# A nanobody against the Bartonella Killer protein, one swap at a time

The target is the Killer protein from Bartonella, numbered from its first residue shown: MAIVSFKHKGLKLFFETGSHKGIQSAHAKKLANILVILDTISSPEQVTIKSYRLHALTGDLKGYWSMRVSANWRVTFRFIGTDIELVDYQDYH

The starting binder is a nanobody, numbered straight along its chain: DVQLQASGGGSVQAGGSLRLSCVASQNLSLLIAMGWYRQVPGSQRERVALIFDGKISLAGSVEGRFTISRDNAKNSIYLQMNNLKPEDSAVYYCRAIDPTFYWGQGTQVTVSS

Predicted structure:
């Protein structure tokens, strides 16, 4: 039950050091909450807060999950066993 | 910025106990999360125990042996480590989140067989 890899380098730096260099500072609180959730869960059912809008992705991103950061921004990731891999942070306009 | 001071490390025999303390420079009630990580040389830091959203998350390898607690009046969190094993030997780091991520200085725990 841990994040084992990041796709997004700025988000990795934030998680590892607290640096905002590569994330939007306005998202820092939401990103910190999301990252702690991802580092502590083993399955998608453990995300119970509705405002994160957790849902499975389809098509080319089948196997990935999405959580809402803001109206246009998402964190995406996939499970590998009980761990989380390929955590990304993207603008979805 | 949140400053964190960890203490309580040391050497013990297998089966022994230690209690780690971490004092924060801010009111703990303002933090999103706080807890303990550990690192063996050559490896990444791994989560040992975390308090988040009123819930405690423990690493599987320490479940039933370690307990995390907080004392808001002293701005402190504690890690009670019981039935210690040689595999628990590591540098232990206190971590706080608000809303960025902060580390304390490490404290060495050494468990001899």
């Amino acid at each position: 039950m841990a994040i084992v890899s990041f796709k997004h380098k700025g988000l990795k730096l934030f998680f590892e050091t607290g640096s905002h260099k590569g994330i939007q500072s306005a998202h820092a609180k939401k990103l910190a909450n999301i990252l702690v959730i991802l580092d502590t869960i083993s399955s998608p059912e453990q995300v119970t807060i509705k405002s994160y809008r957790l849902h499975a992705l389809t098509g080319d991103l089948k196997g990935y999950w999405s959580m809402r950061v803001s109206a246009n921004w998402r964190v995406t990731f996939r499970f590998i066993g009980t761990d989380i891999e390929l955590v990304d942070y993207q603008d979805y306009h | 910025d949140v400053q964190l001071q960890a203490s309580g490390g040391g050497s013990v025999q297998a089966g022994g106990s230690l209690r780690l303390s971490c004092v924060a420079s801010q009111n703990l009630s303002l933090l999103i999360a706080m807890g303990w990580y550990r690192q063996v040389p050559g490896s990444q830091r791994e989560r040992v125990a975390l308090i988040f959203d009123g819930k405690i998350s423990l690493a599987g390898s320490v479940e039933g042996r370690f307990t995390i607690s907080r004392d808001n009046a002293k701005n402190s969190i504690y890690l009670q480590m019981n039935n210690l094993k040689p595999e628990d030997s590591a540098v232990y780091y206190c971590r706080a989140i608000d809303p960025t991520f902060y580390w304390g200085q490490g404290t060495q725990v050494t468990v001899s067989s």

Structures and verdicts alike are computed, not measured: a model, not an experiment, judges whether a swap strengthens, weakens or leaves alone the binding.

## 1. F52V

What happens when F52, in the binder's CDR2, becomes the smaller valine? The mutant ranks lower than the starting design, which stays the incumbent. In the incumbent, F52 lies against the target's V36 and I37, a greasy patch on a helix. Valine is greasy too, but the model finds no placement for it that can be trusted, so its new contacts can't be read. A likely reason for the drop is size: valine has less surface to cover that patch.

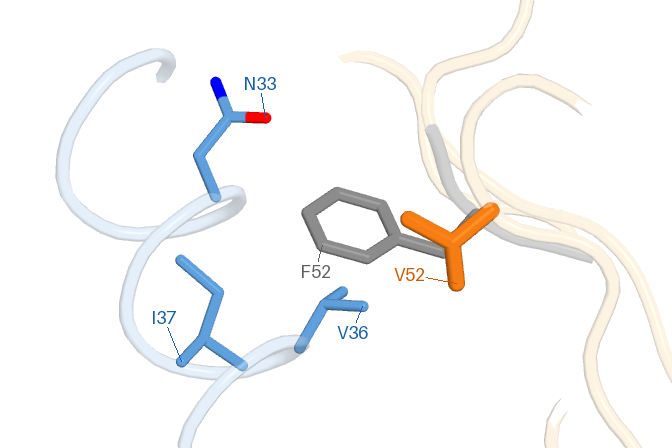
F52V in close-up, with the old side chain in gray, the new one in orange and the target's N33, V36 and I37 in blue. In every panel, a dashed line is a polar contact in that particular model; the text follows the consensus of the predictions, so the two can differ.

## 2. F52Y with I97F

Suppose two binder positions change together: F52Y in CDR2 and I97F in CDR3. Does the pair help? It is a poorer predicted binder, and the incumbent stands. Before the swaps, F52 covers the target's V36 and I37, while I97 also rests on V36. Afterwards neither new side chain has a reliable modelled position. Both swaps add bulk around V36, and crowding there may be the trouble, but the pair can't show which swap does the harm.

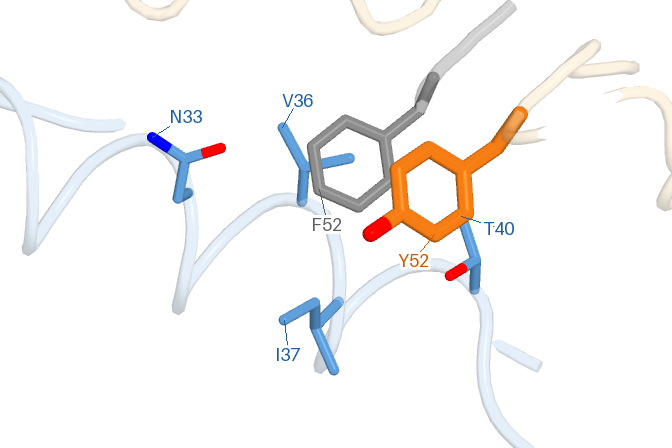
F52Y in close-up, with the target's N33, V36, I37 and T40.

## 3. I32N with F101L

How does the binder fare with I32N in CDR1 and F101L in CDR3? Predicted affinity falls by a large margin, so the incumbent is kept. I32 sits on the target's N33, and F101 reaches F14, F15, A32 and L35. The model gives no dependable view of what replaces these contacts. F101L gives up an aromatic ring amid a largely greasy set of neighbors, which may matter, but with two swaps made at once the blame can't be divided.

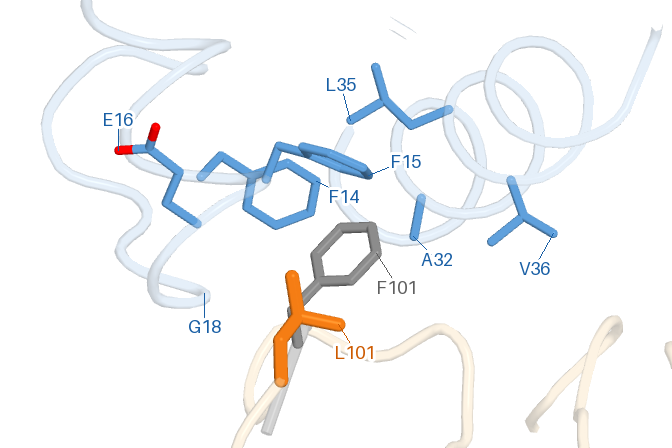
F101L in close-up, with the target's F14, F15, E16, G18, A32, L35 and V36.

## 4. I97P

Could proline serve at I97, in CDR3? No: this mutant ranks lower, and the incumbent is unchanged. Isoleucine at this position touches the target's V36, greasy side chain against greasy side chain. Where proline ends up is uncertain in the model. Proline is also greasy, so polarity is not the obvious problem; its rigid ring, which limits how the loop can bend, is a more plausible one.

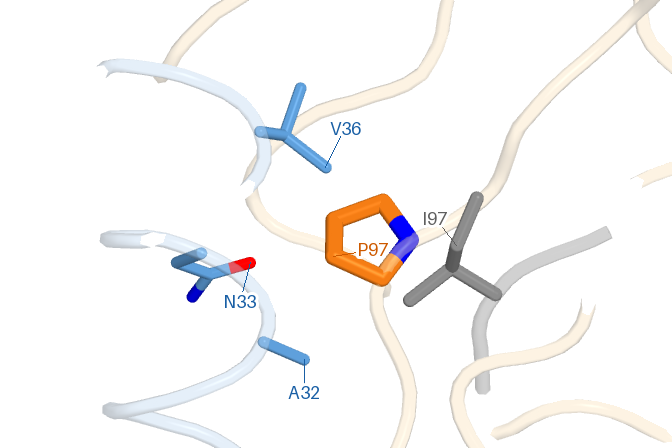
I97P in close-up, with the target's A32, N33 and V36.

## 5. F101L

What does F101L do by itself, with the rest of CDR3 left alone? The mutant is predicted to bind far more weakly, and the incumbent holds its place. F101 contacts four target residues: F14, F15, A32 and L35. Leucine keeps the greasy character but loses the flat aromatic ring, which probably costs contact with this group. The modelled pose is too unsure to show what remains. This single swap is enough for a large loss, though it doesn't clear I32N of a share in the earlier pair's result.

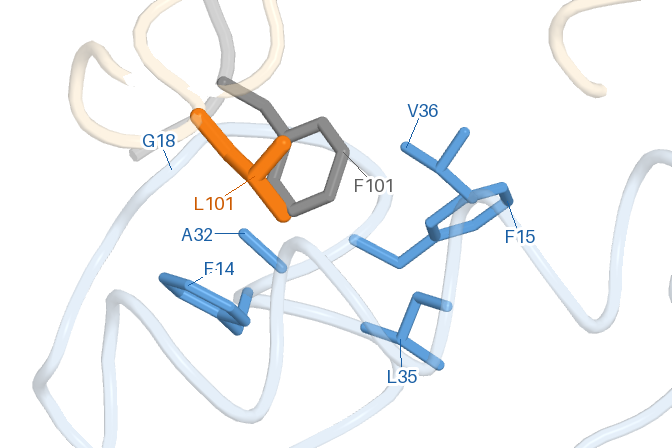
F101L in close-up, with the target's F14, F15, G18, A32, L35 and V36.

## 6. F52E

Is a negative charge tolerated at F52 in CDR2? Glutamate makes a far poorer predicted binder, so the incumbent keeps phenylalanine. The aromatic side chain had been resting on the target's V36 and I37. These two offer nothing to satisfy a charge, and burying one against them is likely to be costly. No firm placement emerges for E52, so this remains an inference from chemistry, not from a contact seen in the model.

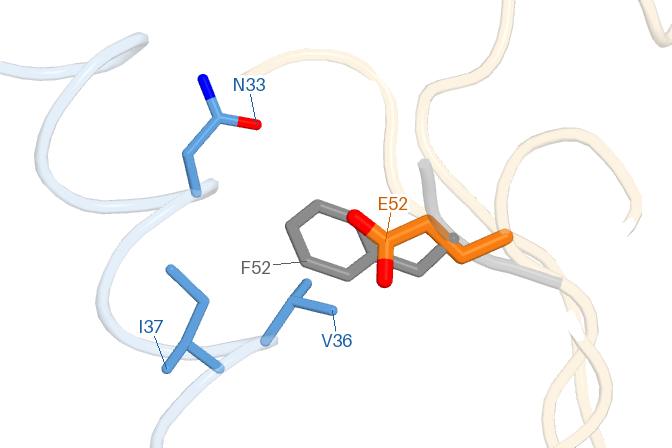
F52E in close-up, with the target's N33, V36 and I37.

## 7. D53V

Next door in CDR2, what if D53 trades its charge for valine's greasy side chain? The mutant ranks lower, and the incumbent carries on. D53 has no lasting contact with the target to lose, and the valine version can't be placed with confidence. The contacts therefore don't explain the result. It does show that a residue without a steady partner across the interface can still matter to the prediction.

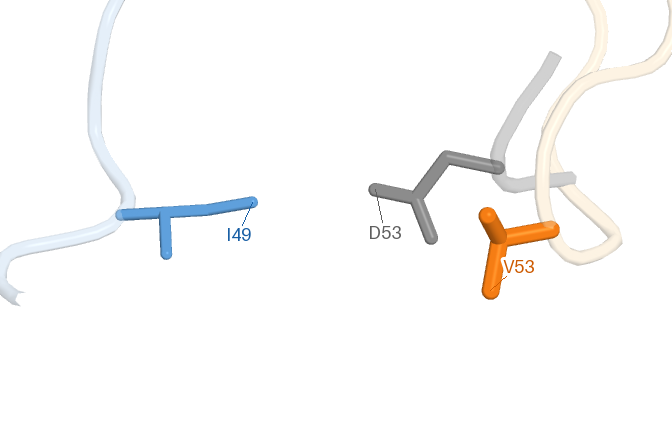
D53V in close-up, with the target's I49.

## 8. D98N

What follows from D98N in CDR3, which removes a negative charge while keeping a side chain of similar size? Predicted affinity rises, and the mutant becomes the incumbent, so N98 is carried forward. Neither the old aspartate nor the new asparagine holds a steady contact with the target. The gain is plain in the ranking, but the contacts give no reason for it.

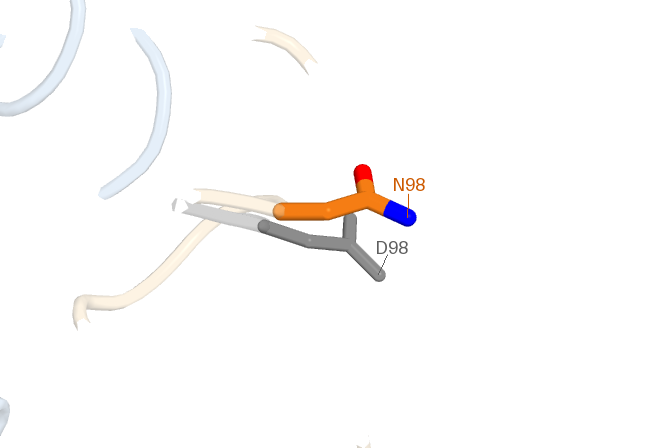
D98N in close-up, where no target residue is close enough to be drawn.

## 9. T100P

Can T100, near the end of CDR3, give way to proline? The swap is predicted to weaken binding greatly, and the incumbent with N98 remains. The threonine side chain makes a hydrogen bond to the backbone of the target's G18. Proline's side chain has no polar group and can't make that bond, which probably accounts for at least part of the loss. Its pose is not dependable enough to say more.

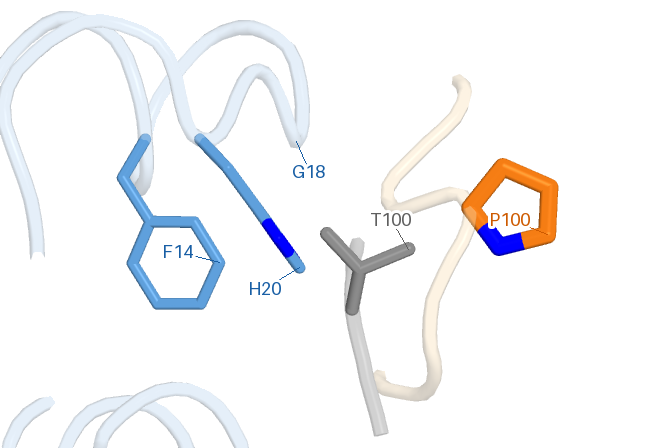
T100P, laid onto the earlier design's pose, with the target's F14, G18 and H20.

## 10. F52H

How does histidine, a ring with polar atoms, do at F52 in CDR2? It ranks about level with the incumbent, which is therefore retained with F52. Here the new contacts can be read. Phenylalanine covers the target's V36 and I37; histidine stays on V36, gives up I37 and gains a hydrogen bond to N33. Elsewhere, the binder's P99 picks up the target's A28 while I32 lets go of N33. The new polar bond may roughly pay for the lost greasy contact.

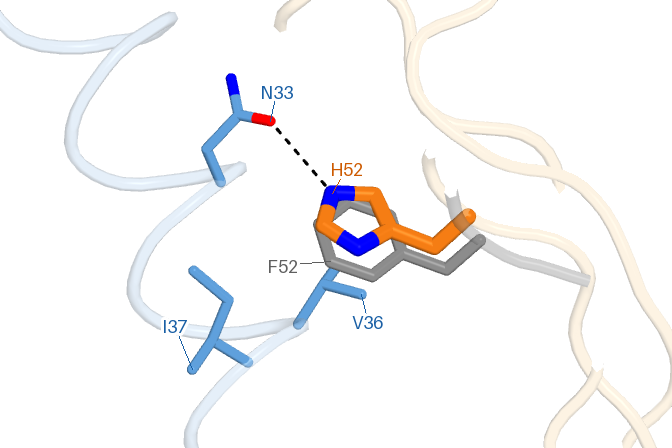
F52H in close-up, with the target's N33, V36 and I37.

## 11. F52L with L58Q

What if CDR2 takes two swaps, F52L and L58Q? This mutant ranks far lower, leaving the incumbent as it was. F52 is the one with known contacts, to the target's V36 and I37; L58 has no steady ones. Neither replacement is placed reliably. Leucine lacks the aromatic ring, which may weaken the cover over V36 and I37, but L58Q could be just as much to blame, and nothing here separates them.

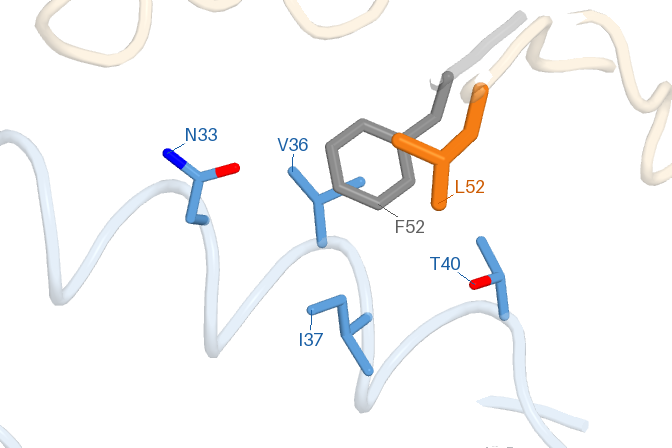
F52L in close-up, with the target's N33, V36, I37 and T40.

## 12. P99A

Does P99 in CDR3 need to be proline, or will small, simple alanine do? With alanine the design is a better predicted binder, and it takes over as the incumbent, now carrying N98 and A99. Both the proline and the alanine rest against the target's K29, so the listed contact is the same before and after. What drives the improvement is not visible in the contacts.

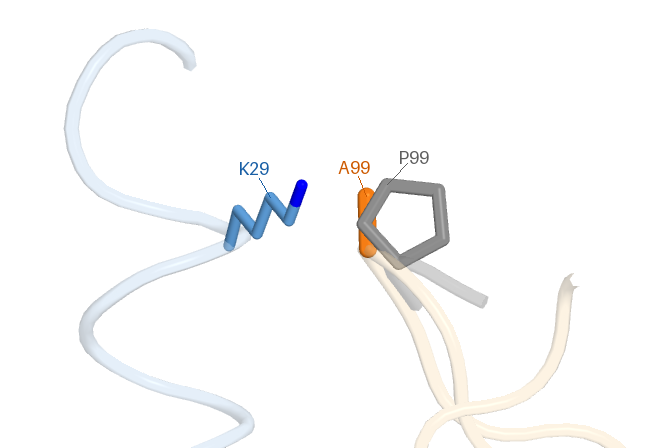
P99A in close-up, with the target's K29.

## 13. F101Q

Could a polar side chain stand in for F101 in CDR3? Predicted affinity drops sharply with glutamine, and the incumbent is kept. F101 touches the target's F14, F15, A32, L35 and V36, all of them greasy. Glutamine has neither the ring nor the greasy surface to match them, a likely source of the loss. The model offers no settled position for Q101.

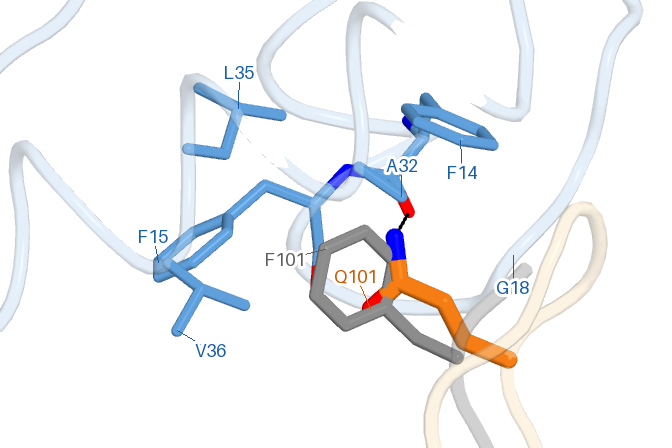
F101Q in close-up, with the target's F14, F15, G18, A32, L35 and V36.

## 14. S57H

At S57, toward the end of CDR2, what does a much larger histidine bring? The mutant ranks higher and becomes the incumbent, adding H57 to N98 and A99. Serine makes only a glancing contact with the target's T40, whereas histidine settles firmly against it. The larger side chain probably gives more contact surface. There is a cost: the binder's R47 no longer hydrogen-bonds to the backbone of the target's D39. The prediction still favors the swap overall.

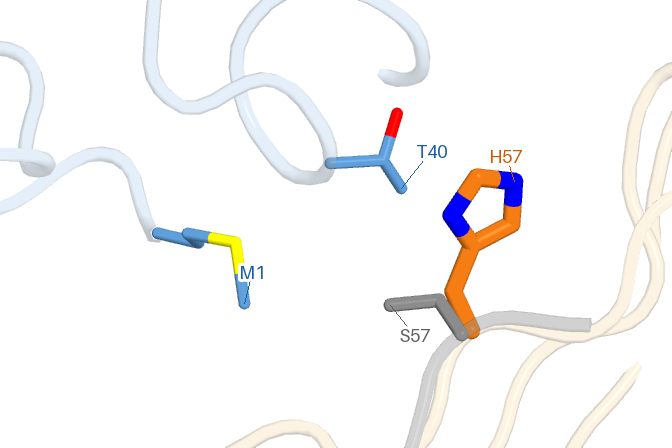
S57H in close-up, with the target's M1 and T40.

## 15. I32L

Does it matter which greasy side chain sits at I32 in CDR1? Swapping in leucine leaves the predicted affinity about the same, so the incumbent keeps isoleucine. I32 lies on the target's A32 and N33; L32 stays on N33 and exchanges A32 for V36. The two side chains are equal in size and similar in character, which fits a result with no clear winner.

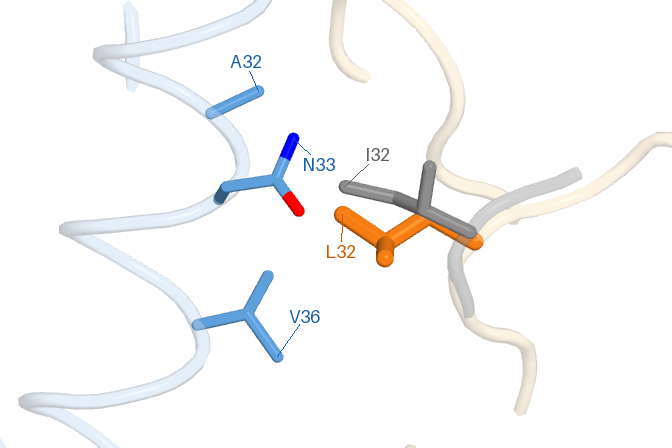
I32L in close-up, with the target's A32, N33 and V36.

## 16. F101L

The incumbent now has N98, A99 and H57. How does F101L fare in CDR3 on this background? It is predicted to bind much more weakly, and the incumbent is untouched. This time the contacts are readable. F101 reaches the target's F14, F15, A32, L35 and V36, but L101 holds on to F14 and F15 only. The binder's A99 also loses its contact with K29. Without the aromatic ring, leucine seems unable to span the whole greasy patch.

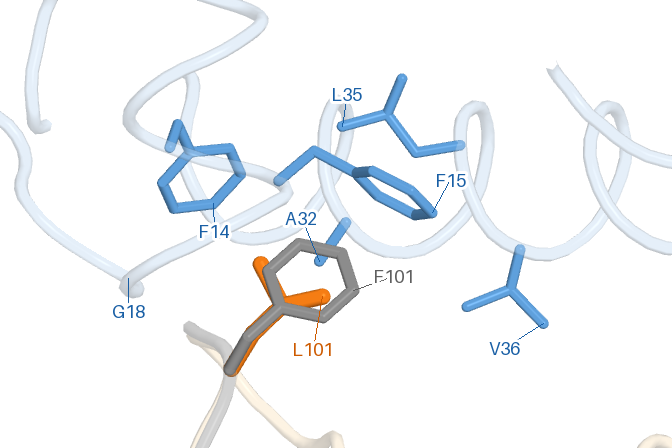
F101L in close-up, with the target's F14, F15, G18, A32, L35 and V36.

## 17. R95Y

Can tyrosine replace R95, at the start of CDR3? The mutant ranks far lower, and the incumbent keeps its arginine. R95's side chain hydrogen-bonds to the backbone of the target's F15, while Y95 has no steady contact with the target at all. The binder's R47 regains a hydrogen bond to the backbone of D39, but A99 drops away from K29. Losing the bond at F15 is the likeliest cause, and the gain at D39 evidently doesn't make up for it.

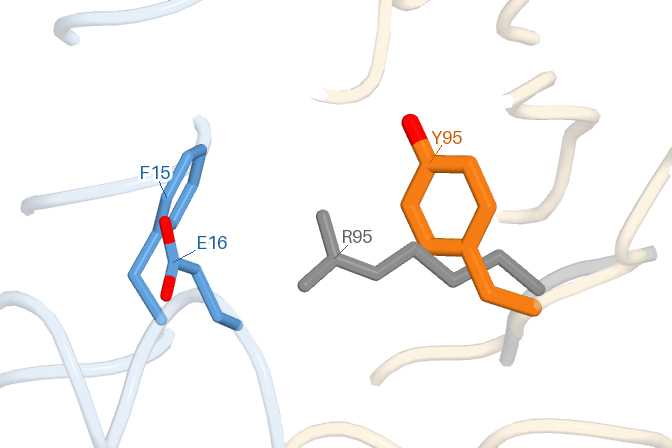
R95Y in close-up, with the target's F15 and E16.

## 18. T100F

What if T100 in CDR3 becomes a large aromatic phenylalanine? Predicted affinity falls steeply, and the incumbent stays. T100 rests on the target's F14 and hydrogen-bonds to the backbone of G18; F100 loses both and lies on H20 instead. Several contacts appear elsewhere: R47 bonds to the backbone of D39, the backbone of A99 bonds to H20, and F101 touches G18, though F101 also leaves V36. Phenylalanine can't make threonine's side-chain hydrogen bond, and the new contacts don't seem to compensate.

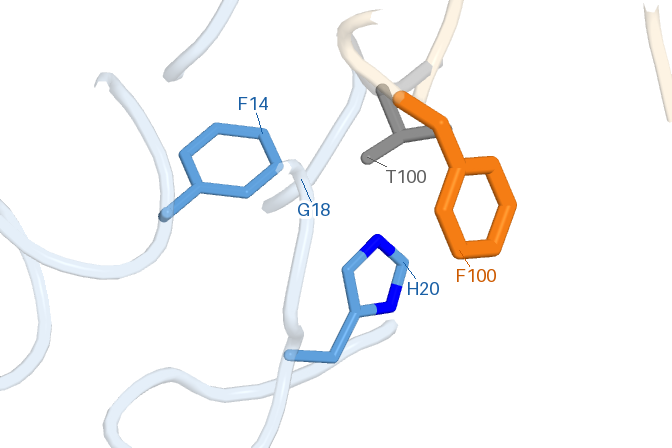
T100F in close-up, with the target's F14, G18 and H20.

## 19. F52H with I97T

What does the incumbent gain or lose from F52H in CDR2 together with I97T in CDR3? The pair is predicted to bind more tightly, and it becomes the incumbent. F52 had covered the target's V36 and I37; H52 keeps V36 and adds a hydrogen bond to N33. T97, smaller and more polar than isoleucine, still rests on V36. The binder's A33 now touches V36 as well, and R47 bonds to the backbone of D39. F52H alone ranked level on an earlier background, so I97T, the combination or the changed background may matter; the pair can't say which.

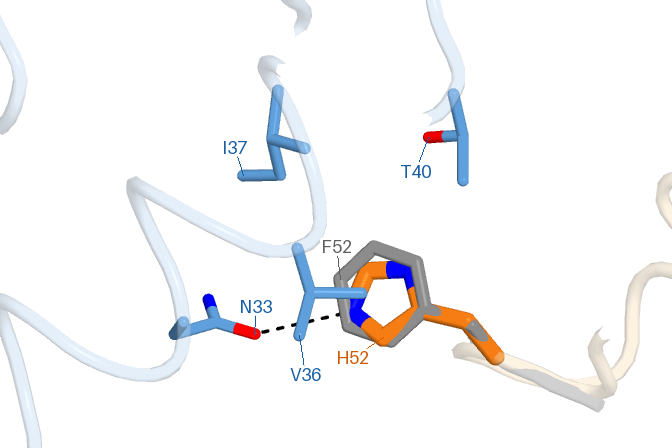
F52H in close-up, with the target's N33, V36, I37 and T40.

## The final design

The overall best is this last incumbent, which differs from the start by F52H, S57H, I97T, D98N and P99A and ranks far higher: DVQLQASGGGSVQAGGSLRLSCVASQNLSLLIAMGWYRQVPGSQRERVALIHDGKIHLAGSVEGRFTISRDNAKNSIYLQMNNLKPEDSAVYYCRATNATFYWGQGTQVTVSS

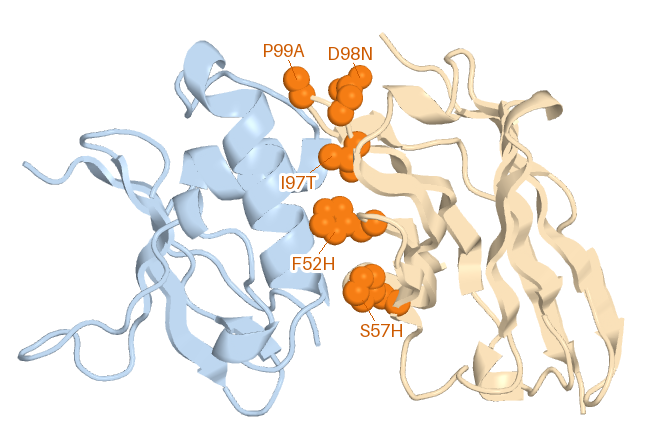
The whole final complex, with the target in pale blue, the binder in pale orange and the side chains that differ from the start as orange spheres.

## What this target wants from a binder

The predictions favor an aromatic anchor at F101, set against the target's F14, F15, A32, L35 and V36. Leucine and glutamine both cost a great deal there, so greasiness without a ring is not enough, and polarity without one fares no better.

Around that anchor, they favor side chains that hydrogen-bond to the target's backbone: R95 to F15, and T100 to G18. Every replacement tried at these two positions ranks far lower. R47 and Y37, which both bond to D39, and W103, which bonds to the backbone of E16, also belong to the final predicted interface, but they were never swapped, so their importance is untested.

Over V36, position 52 suits phenylalanine or histidine. Valine alone does worse and glutamate much worse, so a negative charge is best avoided. Tyrosine and leucine were tried only alongside other swaps, and their verdicts stay open. At 97, proline is disfavored; threonine looks acceptable, though it was seen only with F52H. Position 32 takes isoleucine or leucine equally well.

At the edge, histidine at 57 is favored for its contact with T40, and alanine at 99 over proline beside K29. N98 is favored over aspartate, and D53 over valine, for reasons the contacts don't reveal.